The surface this binder covers on the ribonuclease P protein component has three parts: an exposed patch of beta sheet, a loop stretch beside it with several hydrophobic side chains, and a helix rich in lysine and arginine. The binder was a 74-residue miniprotein built from two helices and a small sheet of its own.

Target sequence: MLKKSQSLKGKRNFSCVLKSSRPAYFQVLKIWSCPSPSLKTQLKTQFGIMVSKKVSGKAVVRNRLKRQLKAVLHQALKKEGRNLNAKKVVLSFYQTPDLEKSFEIINKDIEQWLKKLS

Starting binder sequence: SEEFERNVRRLRRALERRGFTLVGVLVNPEEGPMAVEILVPEETEEAEDRANEVGDEVVDRYLPGYDFMVTFPD

Predicted complex (target, then binder):
């Protein structure tokens, strides 16, 4: 069988996060996270982002949503000044946000998610 | 199934021709296998946009109905 490690970049296996946790659902996002294995090694959290084609058939729109989500994540983590107690996080859009309000909606989902972590 | 594995191999080759790597199939306990992970060698907007275009084309061709996730090296 093929080795999943594929050796490439060590342990970037996000499938493990999906297998080991249940998602939390918000307005447009669902989010999986796996707890950090050790508090003493609070390393940078790794994120994986998916945008379902059911959200939009247009790649331009899906890419815009991905960029907005990345921006919201960076802002929220920088503002909090803390490590998440999670090593890997997968975020997926499962609903289509109103594109005129998409940044606001994404921000609300992320704020609610971070509140659940605290 | 053998047909699924054949299509995964075809997907891998198609991605590699474009400079990307198929990391593997993402499996979700509630939904089962539903997506693939595609590694992009540089985290730039241009590379990410191209990877999403390629992923839309080749994932739809070989694993219709699957989503994909683009990831980057550490």
């Amino acid at each position: 069988m093929l080795k999943k490690s594929q050796s490439l970049k060590g342990k970037r296996n996000f499938s493990c996060v999906l297998k080991s946790s249940r998602p939390a659902y918000f307005q447009v996002l669902k989010i999986w996270s796996c707890p950090s294995p050790s508090l003493k090694t609070q390393l940078k959290t790794q994120f994986g982002i998916m945008v379902s084609k059911k959200v939009s058939g247009k790649a331009v729109v899906r890419n815009r949503l991905k960029r907005q989500l990345k921006a919201v994540l960076h802002q929220a983590l920088k503002k909090e000044g803390r490590n998440l107690n999670a090593k890997k996080v997968v975020l997926s859009f499962y609903q289509t946000p109103d594109l005129e309000k998409s940044f606001e909606i994404i921000n609300k989902d992320i704020e609610q998610w971070l509140k659940k972590l605290s | 199934s053998e047909e699924f594995e054949r299509n995964v191999r075809r997907l891998r080759r198609a991605l590699e021709r474009r400079g990307f790597t198929l990391v593997g199939v993402l499996v979700n306990p509630e939904e089962g296998p539903m997506a693939v992970e595609i590694l992009v060698p540089e985290e730039t907007e241009e590379a990410e946009d191209r990877a999403n275009e390629v992923g839309d084309e080749v994932v739809d061709r070989y694993l219709p109905g699957y989503d994909f996730m683009v990831t980057f090296p550490d």

All structures and binding outcomes here are computed predictions, and none was measured in an experiment. Each step made substitutions in the best design so far, called the baseline, and was compared with it.

The first step was D49N/D56K, both in the binder's second helix. D49 had formed a salt bridge with target R67, while D56 had paired with target R62 and made a backbone hydrogen bond with target K53. The variant was expected to be a much weaker binder. It could not be placed on the target reliably, but removing acids and adding a lysine opposite a basic surface probably turned attraction into repulsion. The starting design remained the baseline.

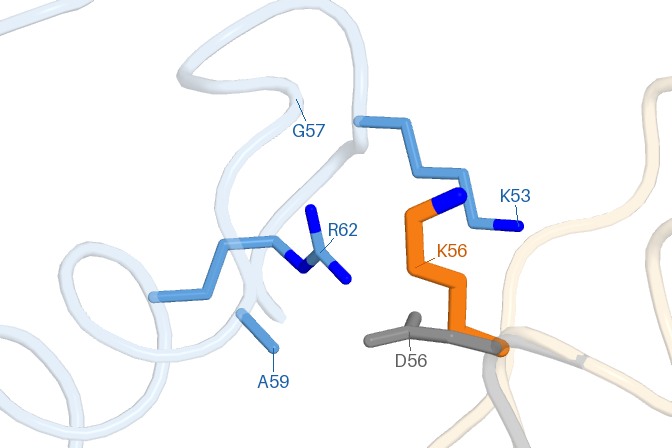
D56K near target K53 and R62, with the old side chain in gray, the new one in orange and target residues in blue. Throughout, dashed lines are the polar contacts of just the one model drawn; only those that persist from model to model count as bonds in the text.

Next came E37K/D56P. Binder E37, in the second strand, had only grazed target R12 and F14, and D56 held the bridge to target R62. This pair was predicted to impair binding severely and was dropped. No dependable complex emerged. Proline may have distorted the helix as well as removing the bridge, and the lysine added positive charge against an already positive target.

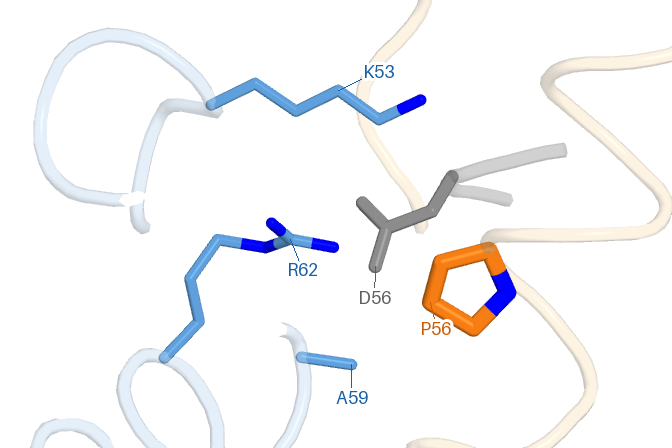
D56P beside target K53, A59 and R62.

E48K/D56L replaced the second-helix acids that paired with target K70 and R62, respectively. The change was expected to hurt badly, so the baseline stood. With the binding arrangement again uncertain, lost salt bridges and a lysine facing target K70 were plausible causes, though their effects could not be separated.

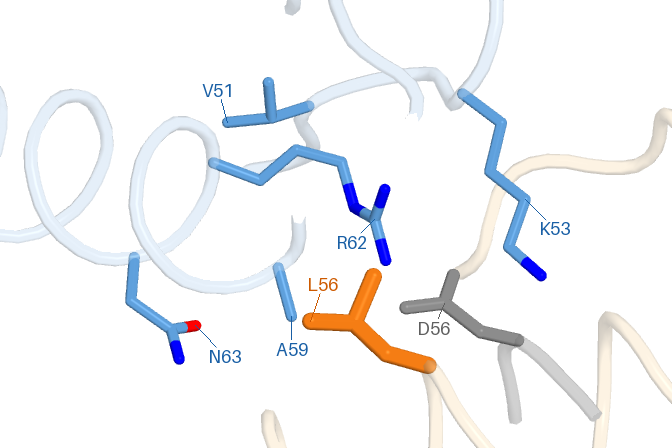
D56L among target V51, K53, R62 and N63.

V25S/F68W turned to the binder's sheet. V25, in the first strand, had no lasting contact with the target, and F68, in the third, brushed target M50. Predicted binding was essentially unchanged, and the pair was not kept. S25 skimmed target F14, and W68 still only brushed M50. Contacts gained elsewhere with target K11 and N13 may have offset those lost with K53 and K66.

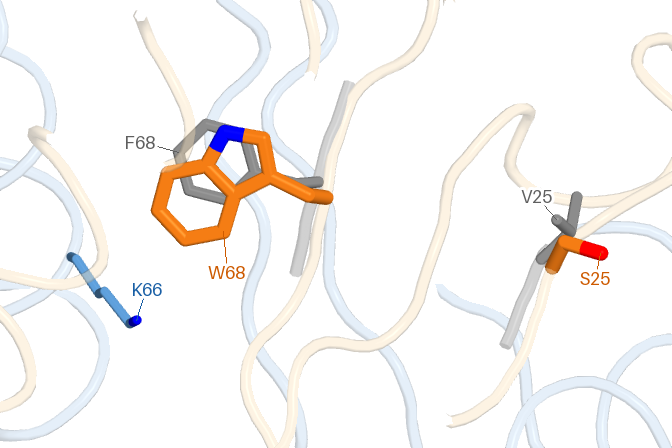
F68W and V25S, shown with target K66.

V8F/F72H changed a first-helix valine with no steady target partner and a residue in the binder's tail that lightly touched target K70. The result was expected to be a stronger binder and became the baseline. The binder settled into a different position, with F8 against target N13 and H72 in a backbone hydrogen bond with target Q46. Binder V25 now bonded backbone to backbone with target N13 and S15. That strand-like pairing could explain the gain, but neither substitution could be credited alone.

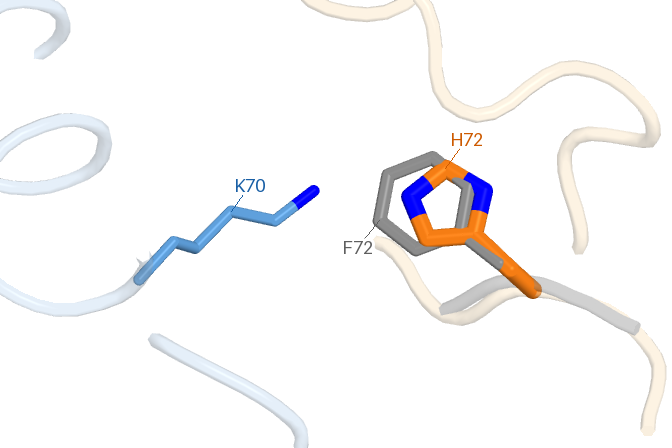
F72H, shown with target K70.

G24S/V25S altered the first strand. G24 had lain loosely along target N13 to S15, and V25 touched target L8 besides making its backbone bonds. The substitutions were predicted to impair binding and were discarded. The binder moved, the backbone pairing at position 25 disappeared, and binder F8 left target N13. Valine favors strand geometry more than serine does, which may have mattered now that this position was paired, unlike in the earlier V25S step.

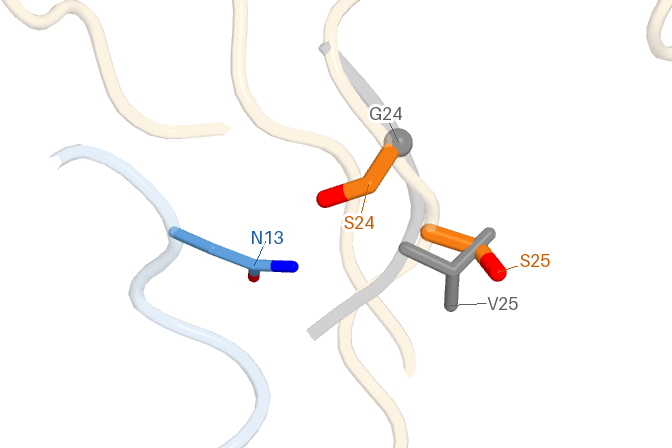
G24S and V25S near target N13.

S1D/D74Q changed the two ends of the binder, where S1 had faint contact with target S7, and D74 with target K44 and Q46. This was expected to help, and both substitutions were carried forward. D1 still only grazed target S7, as Q74 did target K44, so the contacts offered no explanation.

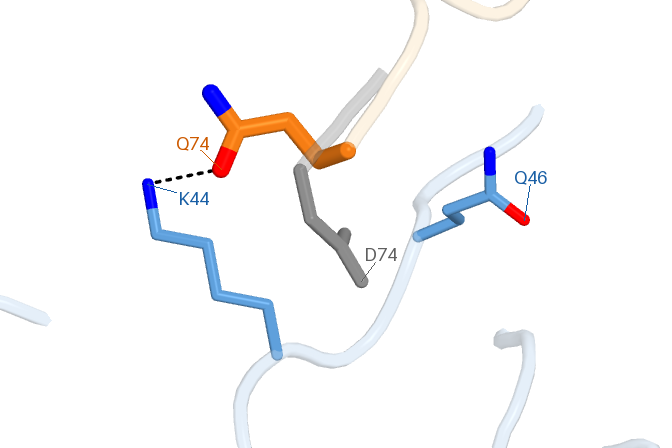
D74Q beside target K44 and Q46.

V40A/D56Y combined a second-strand position that had no stable target contact with the helix aspartate bridging to target R62. The pair was predicted to improve binding and gave a new baseline. Y56 lay against target K53 and R62, hydrogen bonding to R62 and to the backbone of target V51, while A40 stayed out of the interface. Elsewhere, binder R12 gained a hydrogen bond to target N13.

A tyrosine ring can rest on the long carbon stems of lysine and arginine while its hydroxyl finds polar partners, a combination that lysine, proline and leucine had not offered. That made Y56 the likelier contributor, although it was not tested alone.

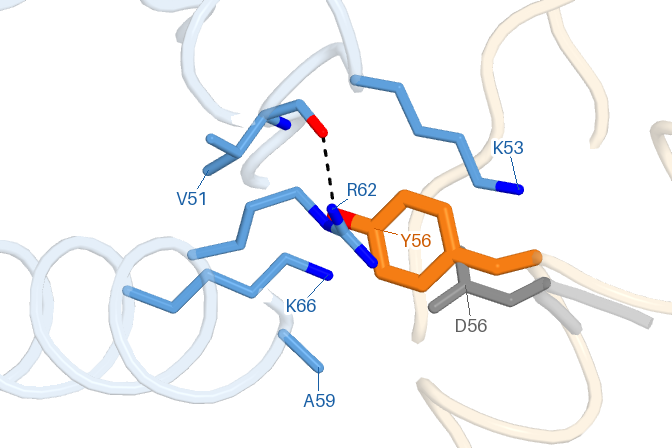
D56Y among target V51, K53, R62 and K66.

V23D/Y56K exchanged that tyrosine, with its contacts to target V51, K53 and R62, and a first-strand valine at the fringe of target N13 and S15. A far weaker binder was expected, and the baseline held. K56 sat close to the like charge of target R62, the binder shifted, and its V25 lost the backbone bonds to target N13 and S15. Repulsion would fit the earlier lysine at this position, though aspartate, a poor strand former, may also have contributed.

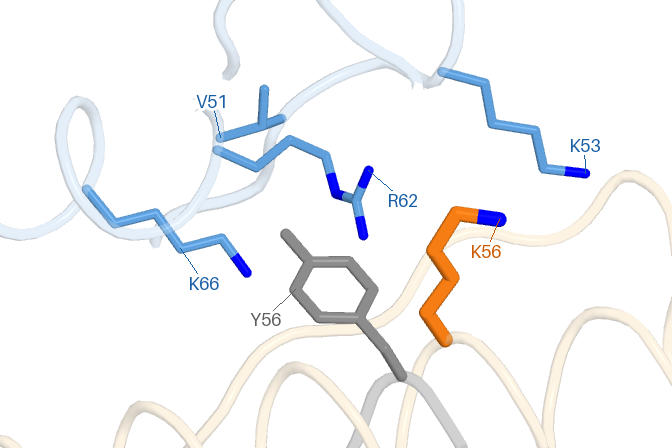
Y56K with target V51, K53, R62 and K66.

In L26F/E45M, the first-strand leucine had nestled against target L18 and V90, and the second-helix glutamate against target R67. These substitutions were expected to hurt greatly and were set aside. F26 merely skimmed target F14, M45 found no steady partner, and the displaced binder lost several links to target N13. The ring may have been too bulky for the leucine's place, while methionine removed a negative charge near the basic helix.

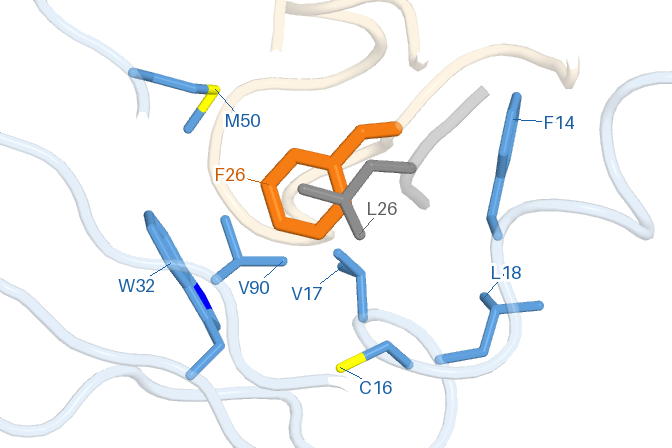
L26F amid target F14, L18, W32, M50 and V90.

P29H/E30R lay in the loop after the binder's first strand. P29 had fitted against target V17, L18, S20 and S21, and E30 had hydrogen bonded to target S21. Binding was predicted to be strongly impaired, and neither was kept. H29 made only glancing contact with target V17 and L18, while R30 touched S21 without the hydrogen bond. Proline's compact, rigid ring probably suited this turn, and the charge reversal may have added a penalty.

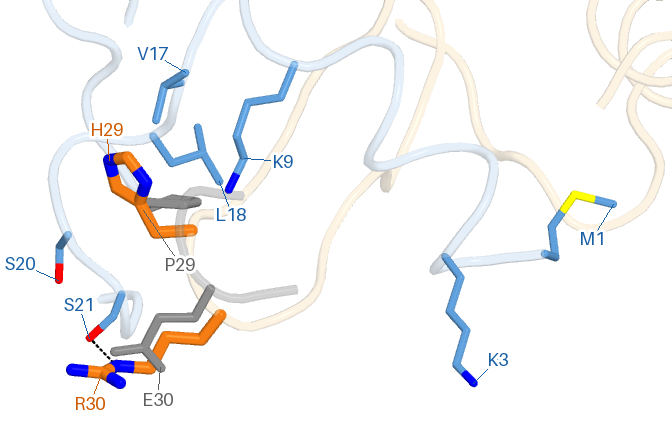
P29H and E30R near target V17, L18, S20 and S21.

F8Y/F68M replaced two binder phenylalanines, the first resting on target N13 and the second loosely touching target I49, M50 and K66. The variant was expected to be a much weaker binder, leaving the baseline in place. Y8 still met target N13, and M68 remained marginal. Hydrogen bonds from binder R12 to target N13 and from binder Y56 to target R62 vanished, but others formed, so the contacts did not readily explain so large a drop.

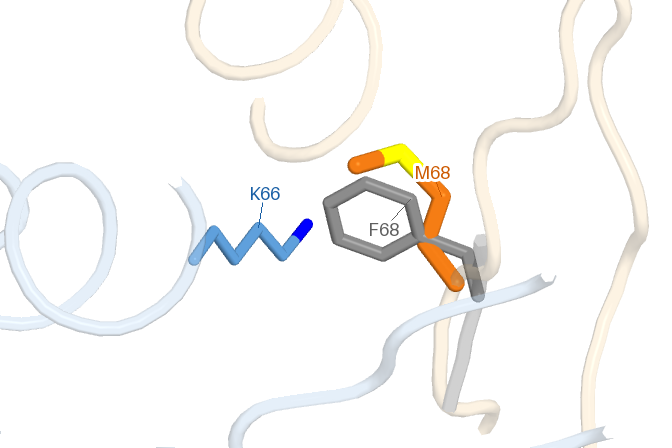
F68M, shown with target K66.

E48L/M69R involved the helix glutamate paired with target K70 and a third-strand methionine lying over target G48 and V90. The step was predicted to impair binding heavily and was rejected. No trustworthy placement was found. Arginine would probably be costly to bury on that nonpolar patch of sheet, and leucine could not replace the salt bridge.

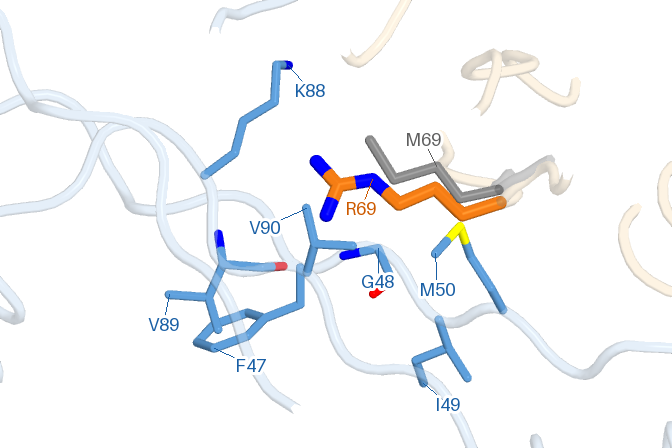
M69R by target G48, M50, K88 and V90.

E45D/M69A shortened the same methionine over target G48 and V90, along with the glutamate resting against target R67. This too was expected to hurt a great deal, and the baseline stayed. D45 scarcely reached R67, although A69 still contacted target G48 and now M50. The shorter side chains presumably filled the interface less well, even though the charge was conserved.

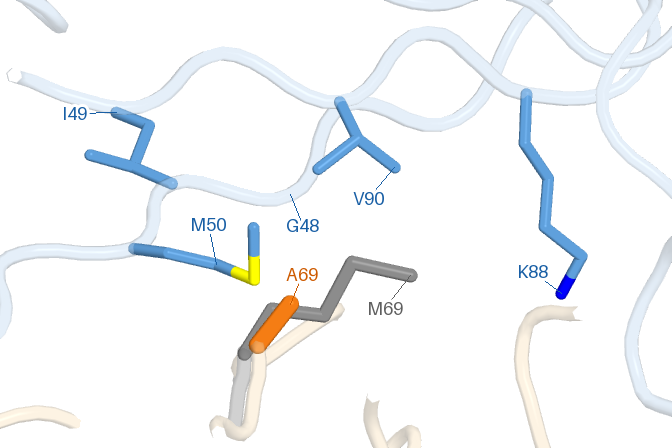
M69A facing target G48, M50 and V90.

P29M/G32Y changed the proline cradled by target V17, L18, S20 and S21, plus a second-strand glycine with no regular target contact. The prediction was for a far weaker binder, which was not retained. M29 only grazed target K19, Y32 found no partner, and the binder shifted and lost contacts with target N13. Proline and glycine both have unusual backbone preferences, so replacing them may have reshaped the turn.

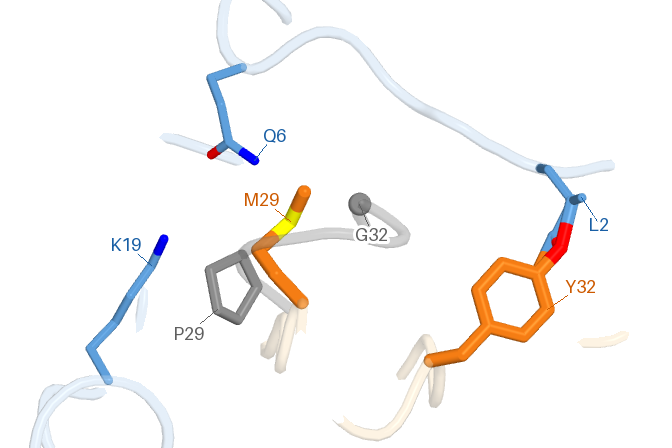
P29M and G32Y with target L2, Q6 and K19.

Y56D/Q74D restored two starting residues. In the baseline, Y56 engaged target V51, K53 and R62, while Q74 leaned on target Q46 and hydrogen bonded to the backbone of target K44. The reversal was predicted to impair binding and was not adopted. D56 regained its salt bridge to target R62, but D74 made only light contact. This suggested that at least one of the neutral residues offered more than a simple opposite charge did.

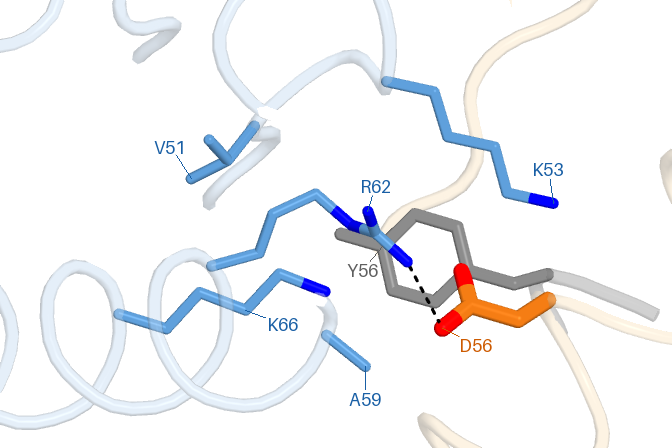
Y56D beside target V51, K53 and R62.

V27I/F68W enlarged two residues in the binder's sheet. V27 had pressed against target F14 and V17 and paired its backbone with target C16 and L18, while F68 sat at the edge of target I49, M50 and K66. The pair was expected to hurt severely and was left out. There was no reliable complex to inspect. Because F68W had been tolerated earlier, crowding by isoleucine seemed the likelier cause, though that earlier step had a different baseline and partner substitution.

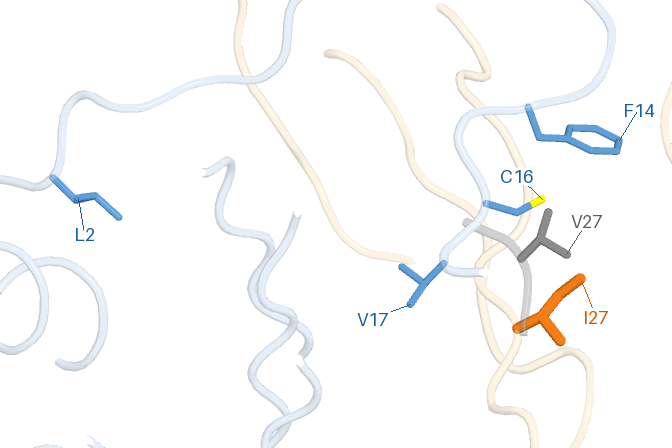
V27I near target F14, C16 and V17.

The best design overall was therefore the baseline reached with V40A/D56Y. It carried S1D/V8F/V40A/D56Y/F72H/D74Q, had a confidently modelled interface, and was expected to be a much stronger binder than the starting design.

Final binder sequence: DEEFERNFRRLRRALERRGFTLVGVLVNPEEGPMAVEILAPEETEEAEDRANEVGYEVVDRYLPGYDFMVTHPQ

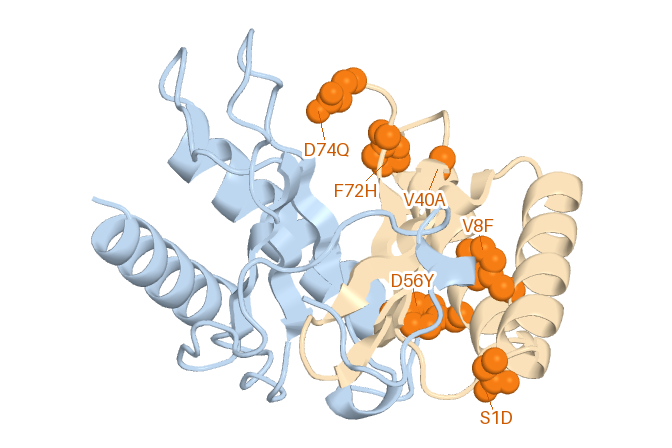
The final complex, with the target in pale blue, the binder in pale orange and the side chains that differ from the start as orange spheres.

For this target, the predictions favored a binder whose first strand paired its backbone with the target loop from N13 to L18. That strand did best with moderately sized hydrophobic residues, V25, L26 and V27, followed by proline at 29. Binder F8 and R12 met target N13 alongside it, and the long, nonpolar M69 covered target G48 and V90.

Opposite the target's basic residues, the favored design kept acids at binder positions 45, 48, 49 and 60, with a tyrosine at 56 for both packing and hydrogen bonding. Polar H72 and Q74 lay by target K44 and Q46. Since substitutions always came in pairs, these individual preferences remain inferences. The predictions argued against adding positive charge opposite the basic surface, enlarging the closely fitted strand residues, replacing the turn's proline, and putting a small or charged side chain at binder position 69.